# Substitutions in an antibody Fv modelled against a TraR/DksA family regulator

The starting design was an antibody Fv set against a largely helical face of a TraR/DksA family transcriptional regulator from Colwelliaceae. All structures, and every gain, loss or lack of change described here, were computed rather than measured.

Target sequence: MIVSKLSESLLAKQQELSERLAAIEADLKQGRSANLADQSSERENDEVLDEIYQQTQMELHKIEQTLQMLQAEQYGICSLCGKAIEQGRLDVLTNVKTCIQCAKQEKA

Starting design: VH: EVQLQQSGPELVKPGASVKVSCKASGYDFTSYGMYWVKQNHGESLEWIAYISRRAGFTFYNQKFQGKATVTLDKSSSTAFMHLNSLTSEDSAVYYCARGGSKSRFWGQGTLVTVSA VL: QAVVTQESALTTSPGETVTLTCRSSTGAVTEFNIANWVQEKPDHLFSGLIGVKNKRVPGVPARFSGSLTGDKAVLTITGAQTEDEAIYFCALLYLLDYVFGGGTKLTVL

Backbone model:
Amino acid sequence: MIVSKLSESLLAKQQELSERLAAIEADLKQGRSANLADQSSERENDEVLDEIYQQTQMELHKIEQTLQMLQAEQYGICSLCGKAIEQGRLDVLTNVKTCIQCAKQEKA
Amino acid sequence: EVQLQQSGPELVKPGASVKVSCKASGYDFTSYGMYWVKQNHGESLEWIAYISRRAGFTFYNQKFQGKATVTLDKSSSTAFMHLNSLTSEDSAVYYCARGGSKSRFWGQGTLVTVSA
Amino acid sequence: QAVVTQESALTTSPGETVTLTCRSSTGAVTEFNIANWVQEKPDHLFSGLIGVKNKRVPGVPARFSGSLTGDKAVLTITGAQTEDEAIYFCALLYLLDYVFGGGTKLTVL
Repeated sequence: MIVSKLSESLLAKQQELSERLAAIEADLKQGRSANLADQSSERENDEVLDEIYQQTQMELHKIEQTLQMLQAEQYGICSLCGKAIEQGRLDVLTNVKTCIQCAKQEKA
Repeated sequence: EVQLQQSGPELVKPGASVKVSCKASGYDFTSYGMYWVKQNHGESLEWIAYISRRAGFTFYNQKFQGKATVTLDKSSSTAFMHLNSLTSEDSAVYYCARGGSKSRFWGQGTLVTVSA
Repeated sequence: QAVVTQESALTTSPGETVTLTCRSSTGAVTEFNIANWVQEKPDHLFSGLIGVKNKRVPGVPARFSGSLTGDKAVLTITGAQTEDEAIYFCALLYLLDYVFGGGTKLTVL
């Protein structure tokens, strides 16, 4: 399904950007020199990394929102037959993915 | 006066490697990271990589991952870019440019020619 | 994946105001597409003009200014000088991916 491939792509991008965010944080946490003149130059240089960090955070937020929307569009739909899952099953069971008919067949 | 002096031209065969150097002077080398840029046939520019002033963070343009490796040597105030497995597509002029929010200063360029 | 588009050539005269544009194939250029402007003079003499948040690089004449106008990044030269004859590149940064435009050749009569 095209939706499934989009979800996989977004999850991979989420992981990539999360790792990038962590690398930038680790680099910035190494601090600045004690020399005040060097600190001014270092601050100018670090400004670029701060902008990139903010861009990465914003893109991660967009990916998370898109993944939530994709998940919500599939909520309550039987993964095997595509019919709506009975509301009684949704109300009682956590993470139910199949309707009662398909669940019975899997056990058989 | 800030200067970025790059190594001289390279003429190499396909499959070889080159290491381009970029020696900095006129500023505190450890205060700025370094950008690397490729100029194809004297026209288009492609960004290759960035290395942070602490060398704790490197980021490559996806096109150059596995092709380019960038490093800093603080003791010599020199940035390096290593290009491996060269092909004719890698023939270009390569530049270093000082990092920061305002990257005014560029090296003079290093011509790399890959010829059979 | 983005393609950054600039005018291929522009002609102006000393004292005139000229505007160079920079567009992205992926959509409008916003504050999140950090635009940078770089000048190439003869013999591959590159220098930065405009950096992050449209800040003028120290030492660059005040006649150079960067802005976001509508859906594009813009470099404005107010009162062009003959020494401004050069090629001007924009580069758009998004998620550490810099994409350069093809450059605009500015001719000053």

Binder residues carry the prefix H: (heavy chain) or L: (light chain), and unprefixed residues belong to the target. Numbering is sequential along each chain.

In CDR-H2, H:Arg53 and H:Arg54 formed salt bridges with an acidic patch comprising Asp27, Glu42 and Asp46. Nearby, H:Phe57 covered Ala23, Ile24 and Leu49, while H:Tyr50 also met Leu49. CDR-H1 and CDR-H3 engaged Ser41, Glu44, Asn45 and Glu47. The light chain reached Arg20 and the helix from Glu51 to Glu59.

Variant 1. With L:Leu95 changed to Trp, the design was predicted to bind worse, and the start remained the baseline. This CDR-L3 leucine had rested against Gln55 and Glu59, with its backbone hydrogen-bonded to Arg20 and Gln55. The larger indole may have been hard to accommodate, but the variant could not be placed reliably enough to tell.

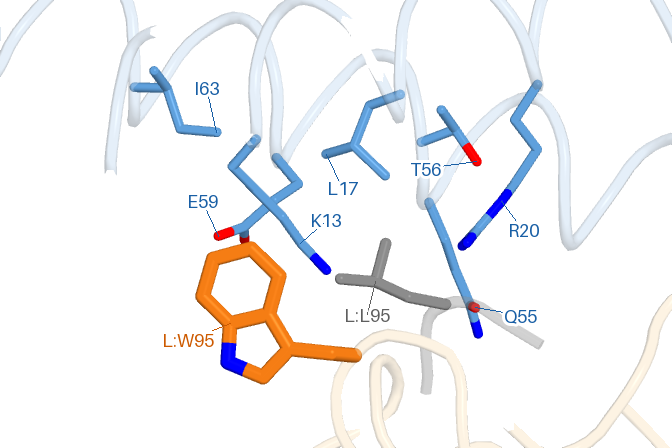
L:Leu95 (gray) to Trp (orange), overlaid on the earlier pose, with target residues including Arg20, Gln55 and Glu59 in blue. Here and below, any dashes link polar atoms that lie close in one sampled model; the text goes by what most predictions agree on, which may be fewer bonds.

Variant 2. The substitution L:Glu31 to Gly was predicted to be helpful and entered the baseline. Neither residue made a persistent target contact from this CDR-L1 position, and the backbone hydrogen bond from L:Leu95 to Arg20 was lost, so the contacts did not explain the gain. Less negative charge facing an acidic target, or a more flexible loop, may have contributed.

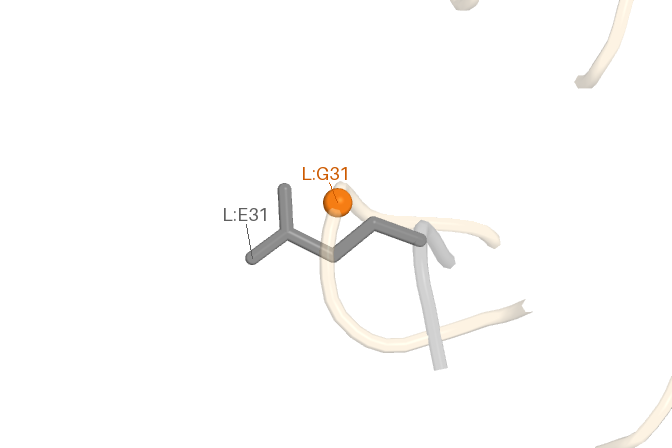
L:Glu31 to Gly, with no target residue near enough to be drawn.

Variant 3. Changing L:Asn33 to Glu made little difference in silico and was not carried forward. Both side chains only grazed Gln55 from CDR-L1, which suggested that the position was too peripheral for the added charge to matter.

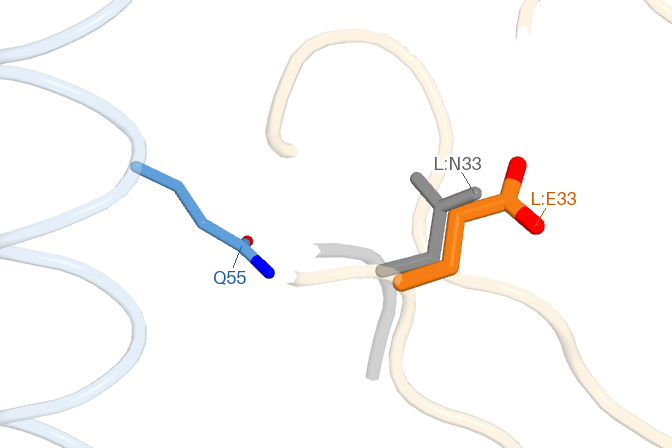
L:Asn33 to Glu beside Gln55.

Variant 4. The H:Arg54 to Ser variant underperformed the baseline in silico and was dropped. Arginine had formed salt bridges with Asp27 and Asp46 and hydrogen bonds to the backbone of Asp27 and Gly31. Serine offered only a hydrogen bond to Gln30, and neighbouring H:Arg53 lost its hold on Gly31 and Glu42. A short, neutral side chain apparently could not serve this acidic patch, despite new light-chain contacts with Glu51 and Gln55.

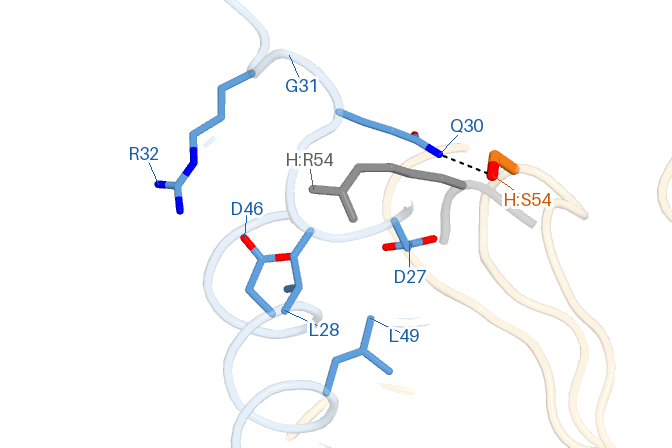
H:Arg54 to Ser among target residues including Asp27, Gln30, Gly31 and Asp46.

Variant 5. H:Gly56 to Ser gave a design that was predicted to bind better, and it became the baseline. Glycine had hydrogen-bonded to Asp27 through its backbone, whereas serine did so through its side chain. The small hydroxyl probably gave CDR-H2 a better-placed donor for that carboxylate.

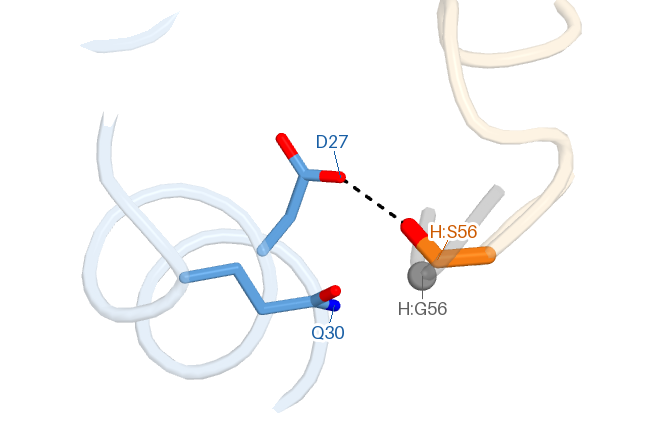
H:Gly56 to Ser near Asp27 and Gln30.

Variant 6. In CDR-H3, H:Lys102 to Pro was predicted to be harmful and was not kept. Lysine had lain against Glu44, while proline made no lasting contact. H:Tyr50 also left Leu49, and H:Arg53 traded its Gly31 hydrogen bond and Glu42 packing for salt bridges with Asp27 and Asp46. The rigid proline backbone may have reshaped the loop and shifted the heavy chain on the target.

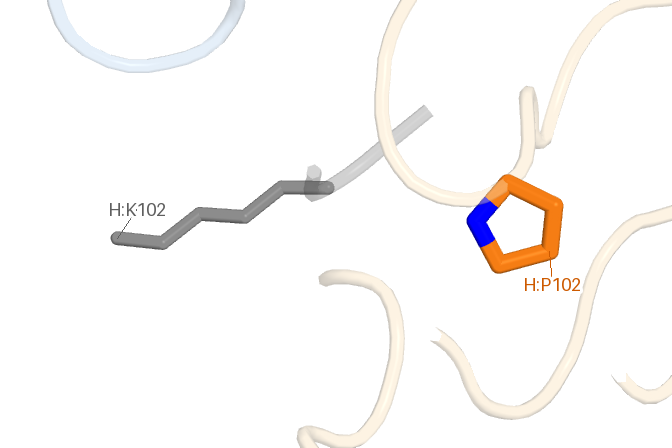
H:Lys102 to Pro, with the earlier binder overlaid on the new pose and no target residue within drawing range.

Variant 7. A design carrying H:Phe29 to Leu outperformed the baseline in silico and replaced it. Neither residue touched the target consistently, so the contacts gave no explanation. This position usually points inward beneath CDR-H1, and a smaller hydrophobic residue may have adjusted how the loop sat.

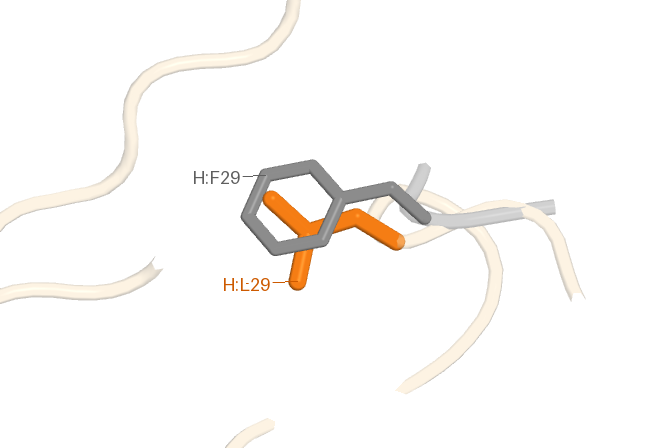
H:Phe29 to Leu, with no target residue close enough to appear.

Variant 8. After H:Lys102 was changed to Leu, the design was predicted to bind far worse, and lysine was retained. The contact with Glu44 disappeared, as did the hydrogen bonds from adjacent H:Ser101 to Glu44 and Glu47, although H:Arg53 gained a salt bridge with Asp46. A branched, hydrophobic side chain may have pushed CDR-H3 into a shape poorly matched to this polar stretch of helix.

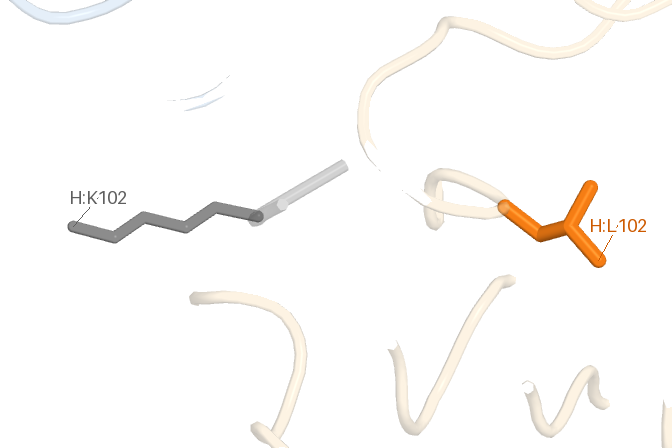
H:Lys102 to Leu, with the earlier binder superposed on the new pose and no target residue near enough to show.

Variant 9. H:Arg54 to Met was predicted to be harmful, leaving the baseline unchanged. Methionine stayed against Gln30, and its backbone hydrogen-bonded to Asp27, but the Asp27 salt bridge and the side-chain bonds to the target backbone were gone. New hydrogen bonds from H:Ser52 and H:Ser56 did not compensate. Length without a charged, hydrogen-bonding tip seemed insufficient.

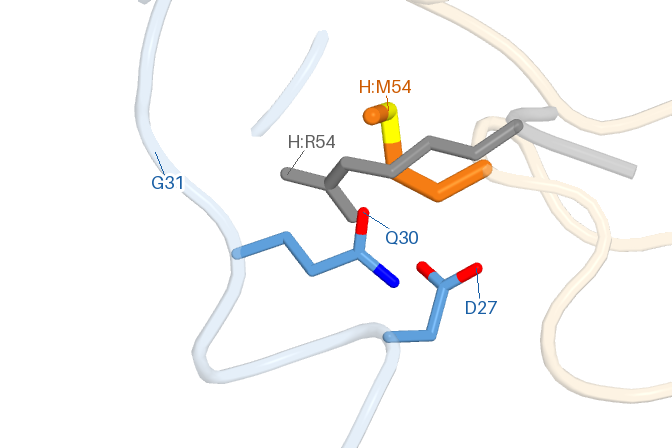
H:Arg54 to Met beside Asp27, Gln30 and Gly31.

Variant 10. The paired substitutions H:Tyr32 to Trp and L:Phe32 to Ala underperformed by a wide margin in silico, and neither was kept. Tryptophan lay against Ser41, Glu44 and Asn45 but lacked the tyrosine's hydrogen bonds to Ser41 and Glu44. In CDR-L1, alanine lost both the ring's contact with Met58 and the backbone hydrogen bond to Gln55. Either loss could have mattered, and the variant did not separate them.

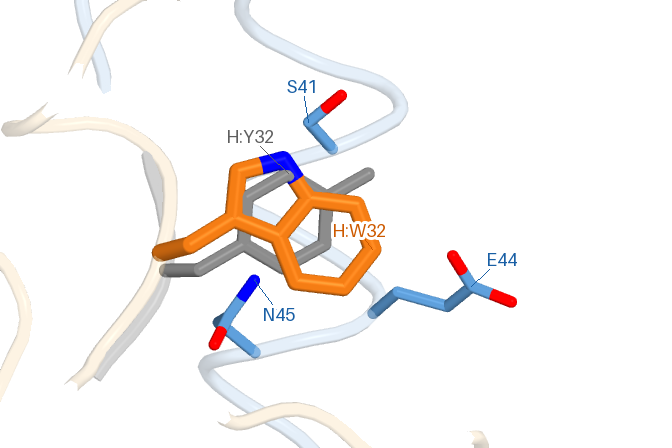
H:Tyr32 to Trp near Ser41, Glu44 and Asn45, with the earlier binder overlaid on the new pose.

Variant 11. Combining H:Arg53 to His with H:Lys102 to Pro produced a design predicted to bind far worse, which was discarded. Its placement was too uncertain to assign contacts. Arginine had formed a salt bridge with Glu42, leaned on Asn45 and hydrogen-bonded to the Gly31 backbone, roles that a shorter, mostly neutral histidine would probably fill poorly. However, the proline had already been unfavourable alone, so the histidine's share was unknown.

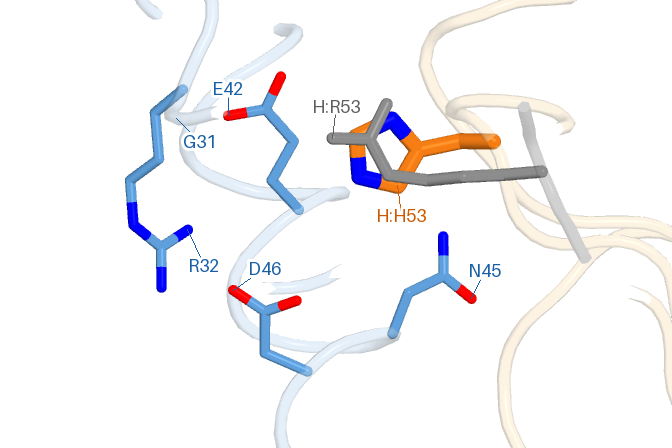
H:Arg53 to His with Gly31, Arg32, Glu42, Asn45 and Asp46.

Variant 12. H:Arg54 to Lys underperformed in silico, and arginine stayed. Although still positive, lysine merely brushed Gln30, with no Asp27 salt bridge or hydrogen bonds to the target backbone. H:Arg53 also lost its bond to Gly31. Together with serine and methionine, this result suggested that the site favoured the guanidinium group, which can engage a carboxylate and backbone carbonyls at once.

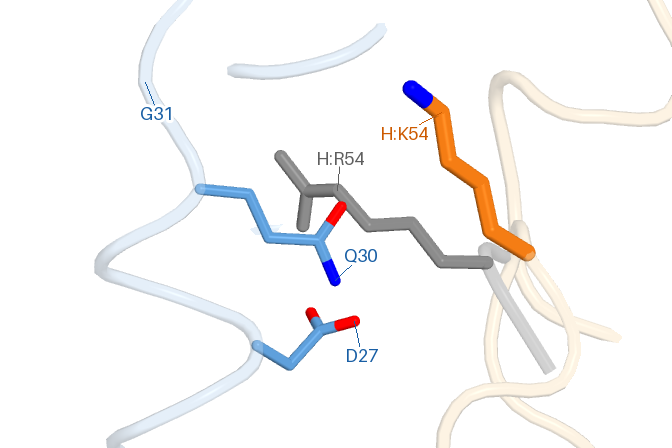
H:Arg54 to Lys near Asp27, Gln30 and Gly31.

Variant 13. The change of H:Tyr50 to Gly was predicted to be very harmful and was not adopted. Removing the ring abolished its contact with Leu49, and H:Phe59 came away from Arg20 and Ile24. Added CDR-H2 contacts with Asp27 and Asp46 did not offset this. The tyrosine probably both covered a hydrophobic spot and supported the neighbouring aromatic residues.

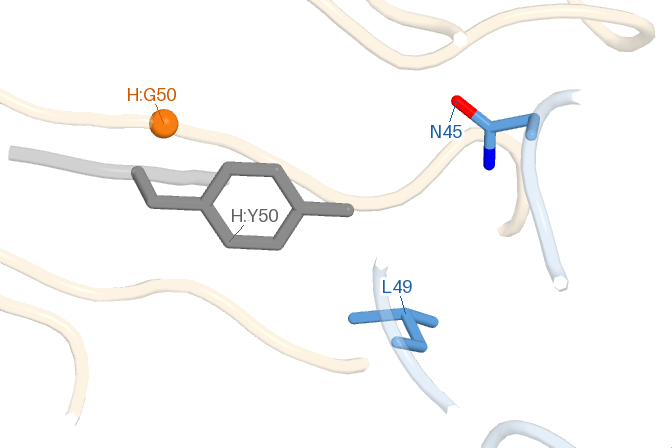
H:Tyr50 to Gly beside Asn45 and Leu49.

Variant 14. With H:Ser31 changed to Gly, predicted binding was worse, so the baseline stood. Serine had made only glancing contacts with Asp38, Ser41, Glu42 and Asn45, and glycine kept these apart from Asp38. However, the hydrogen bonds from H:Tyr32 to Ser41 and from H:Arg53 to Gly31 were lost. Added flexibility in CDR-H1 may have unsettled those neighbours.

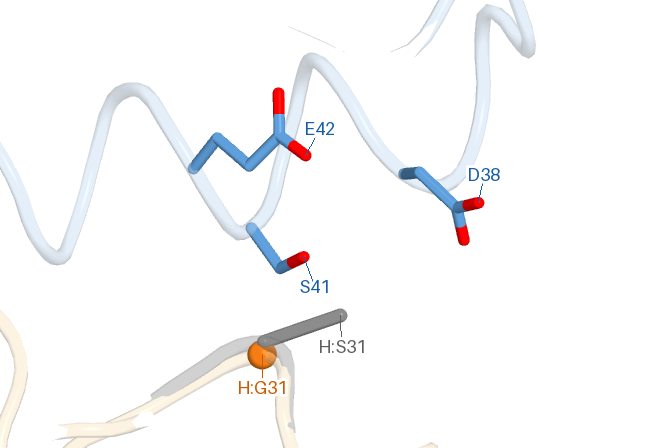
H:Ser31 to Gly near Asp38, Ser41 and Glu42.

Variant 15. L:Leu93 to Met was predicted to be harmless but brought no gain, and leucine was retained. Both residues sat against Ile52 from CDR-L3, although the variant lacked a backbone hydrogen bond to Gln55. Either medium-sized hydrophobic side chain appeared adequate.

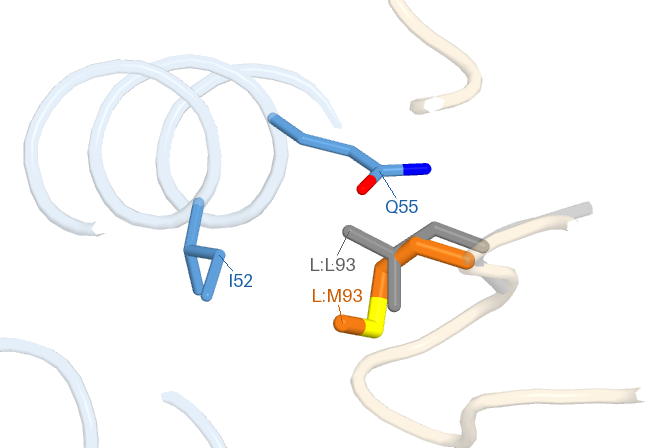
L:Leu93 to Met beside Ile52 and Gln55.

Variant 16. Introduced together, H:Asp28 to Pro and H:Lys102 to Gly outperformed the baseline in silico, and both were carried forward. Proline removed a negative charge close to Asp38 and touched that residue only lightly. Glycine gave up the lysine's contact with Glu44, and H:Ser101 exchanged its earlier bonds to Glu44 and Glu47 for one from its backbone to the Glu44 side chain. Meanwhile, H:Arg53 gained a salt bridge with Asp46 and H:Phe59 reached Ala23. Relief of charge repulsion and a more pliable CDR-H3 were both plausible causes, but neither substitution was tested alone.

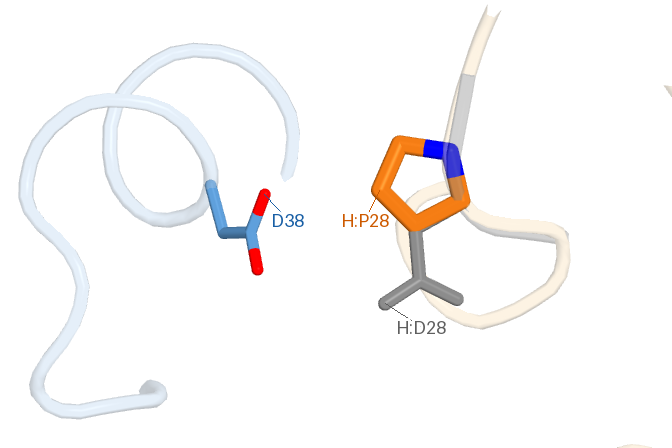
H:Asp28 to Pro next to Asp38.

Variant 17. The H:Ser101 to Lys variant performed about as well as the baseline in silico and was not adopted. Lysine preserved the backbone hydrogen bond to Glu44, lay along that residue and added a salt bridge with Glu47. The cost of desolvating and ordering a long, charged side chain may have cancelled the benefit.

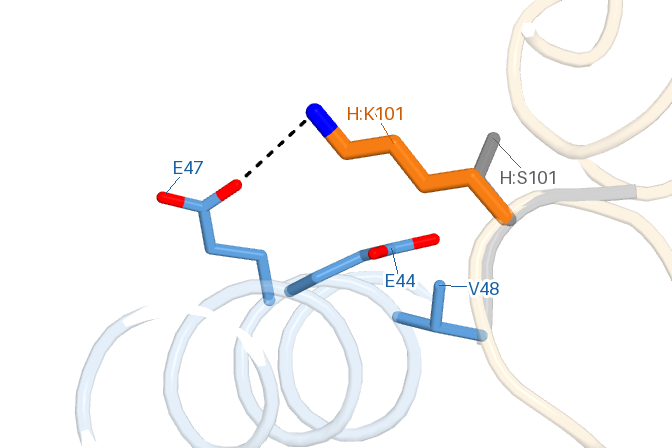
H:Ser101 to Lys with Glu44, Glu47 and Val48.

The best design overall was variant 16, which carried L:Glu31 to Gly, H:Gly56 to Ser, H:Phe29 to Leu, H:Asp28 to Pro and H:Lys102 to Gly. It was predicted to bind far better than the start, and its interface was modelled with moderate confidence.

Final design: VH: EVQLQQSGPELVKPGASVKVSCKASGYPLTSYGMYWVKQNHGESLEWIAYISRRASFTFYNQKFQGKATVTLDKSSSTAFMHLNSLTSEDSAVYYCARGGSGSRFWGQGTLVTVSA VL: QAVVTQESALTTSPGETVTLTCRSSTGAVTGFNIANWVQEKPDHLFSGLIGVKNKRVPGVPARFSGSLTGDKAVLTITGAQTEDEAIYFCALLYLLDYVFGGGTKLTVL

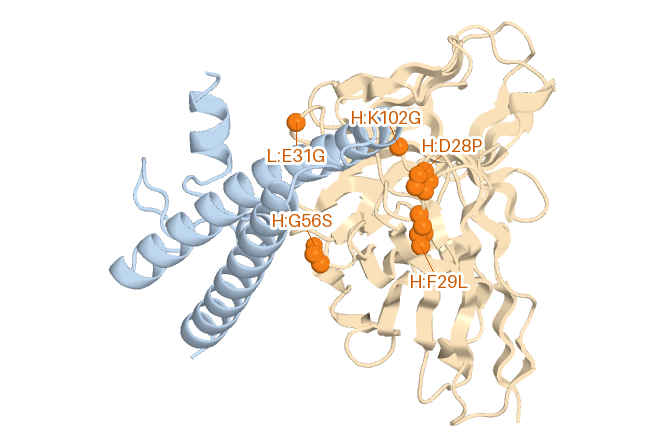
The final complex, with the target in pale blue, the binder in pale orange and the side chains that differ from the start as orange spheres.

Against this target, the predictions favoured a CDR-H2 that combined arginines for the acidic patch with aromatic rings for the adjacent hydrophobic surface. The clearest preferences were for H:Arg54 at Asp27 and the nearby backbone, a small hydroxyl from H:Ser56 at Asp27, and the ring of H:Tyr50 over Leu49. H:Arg53 at Glu42 and Asp46, and H:Tyr32 at Glu44, also appeared central, although each was changed only as part of a pair. H:Phe57 and H:Phe59 over Ala23 and Ile24, and the salt bridges from L:Lys53 to Glu51 and L:Asp97 to Arg20, were modelled but never varied. In CDR-L3, leucine or methionine suited L:93, and leucine was preferred to tryptophan at L:95.

Around this core, the predictions favoured glycine at L:31, leucine at H:29, and proline at H:28 together with glycine at H:102, a set that removed peripheral acidic residues and reduced bulk. They argued against replacing H:Arg54, even with lysine, against glycine at H:50 or H:31, and against proline or leucine at H:102.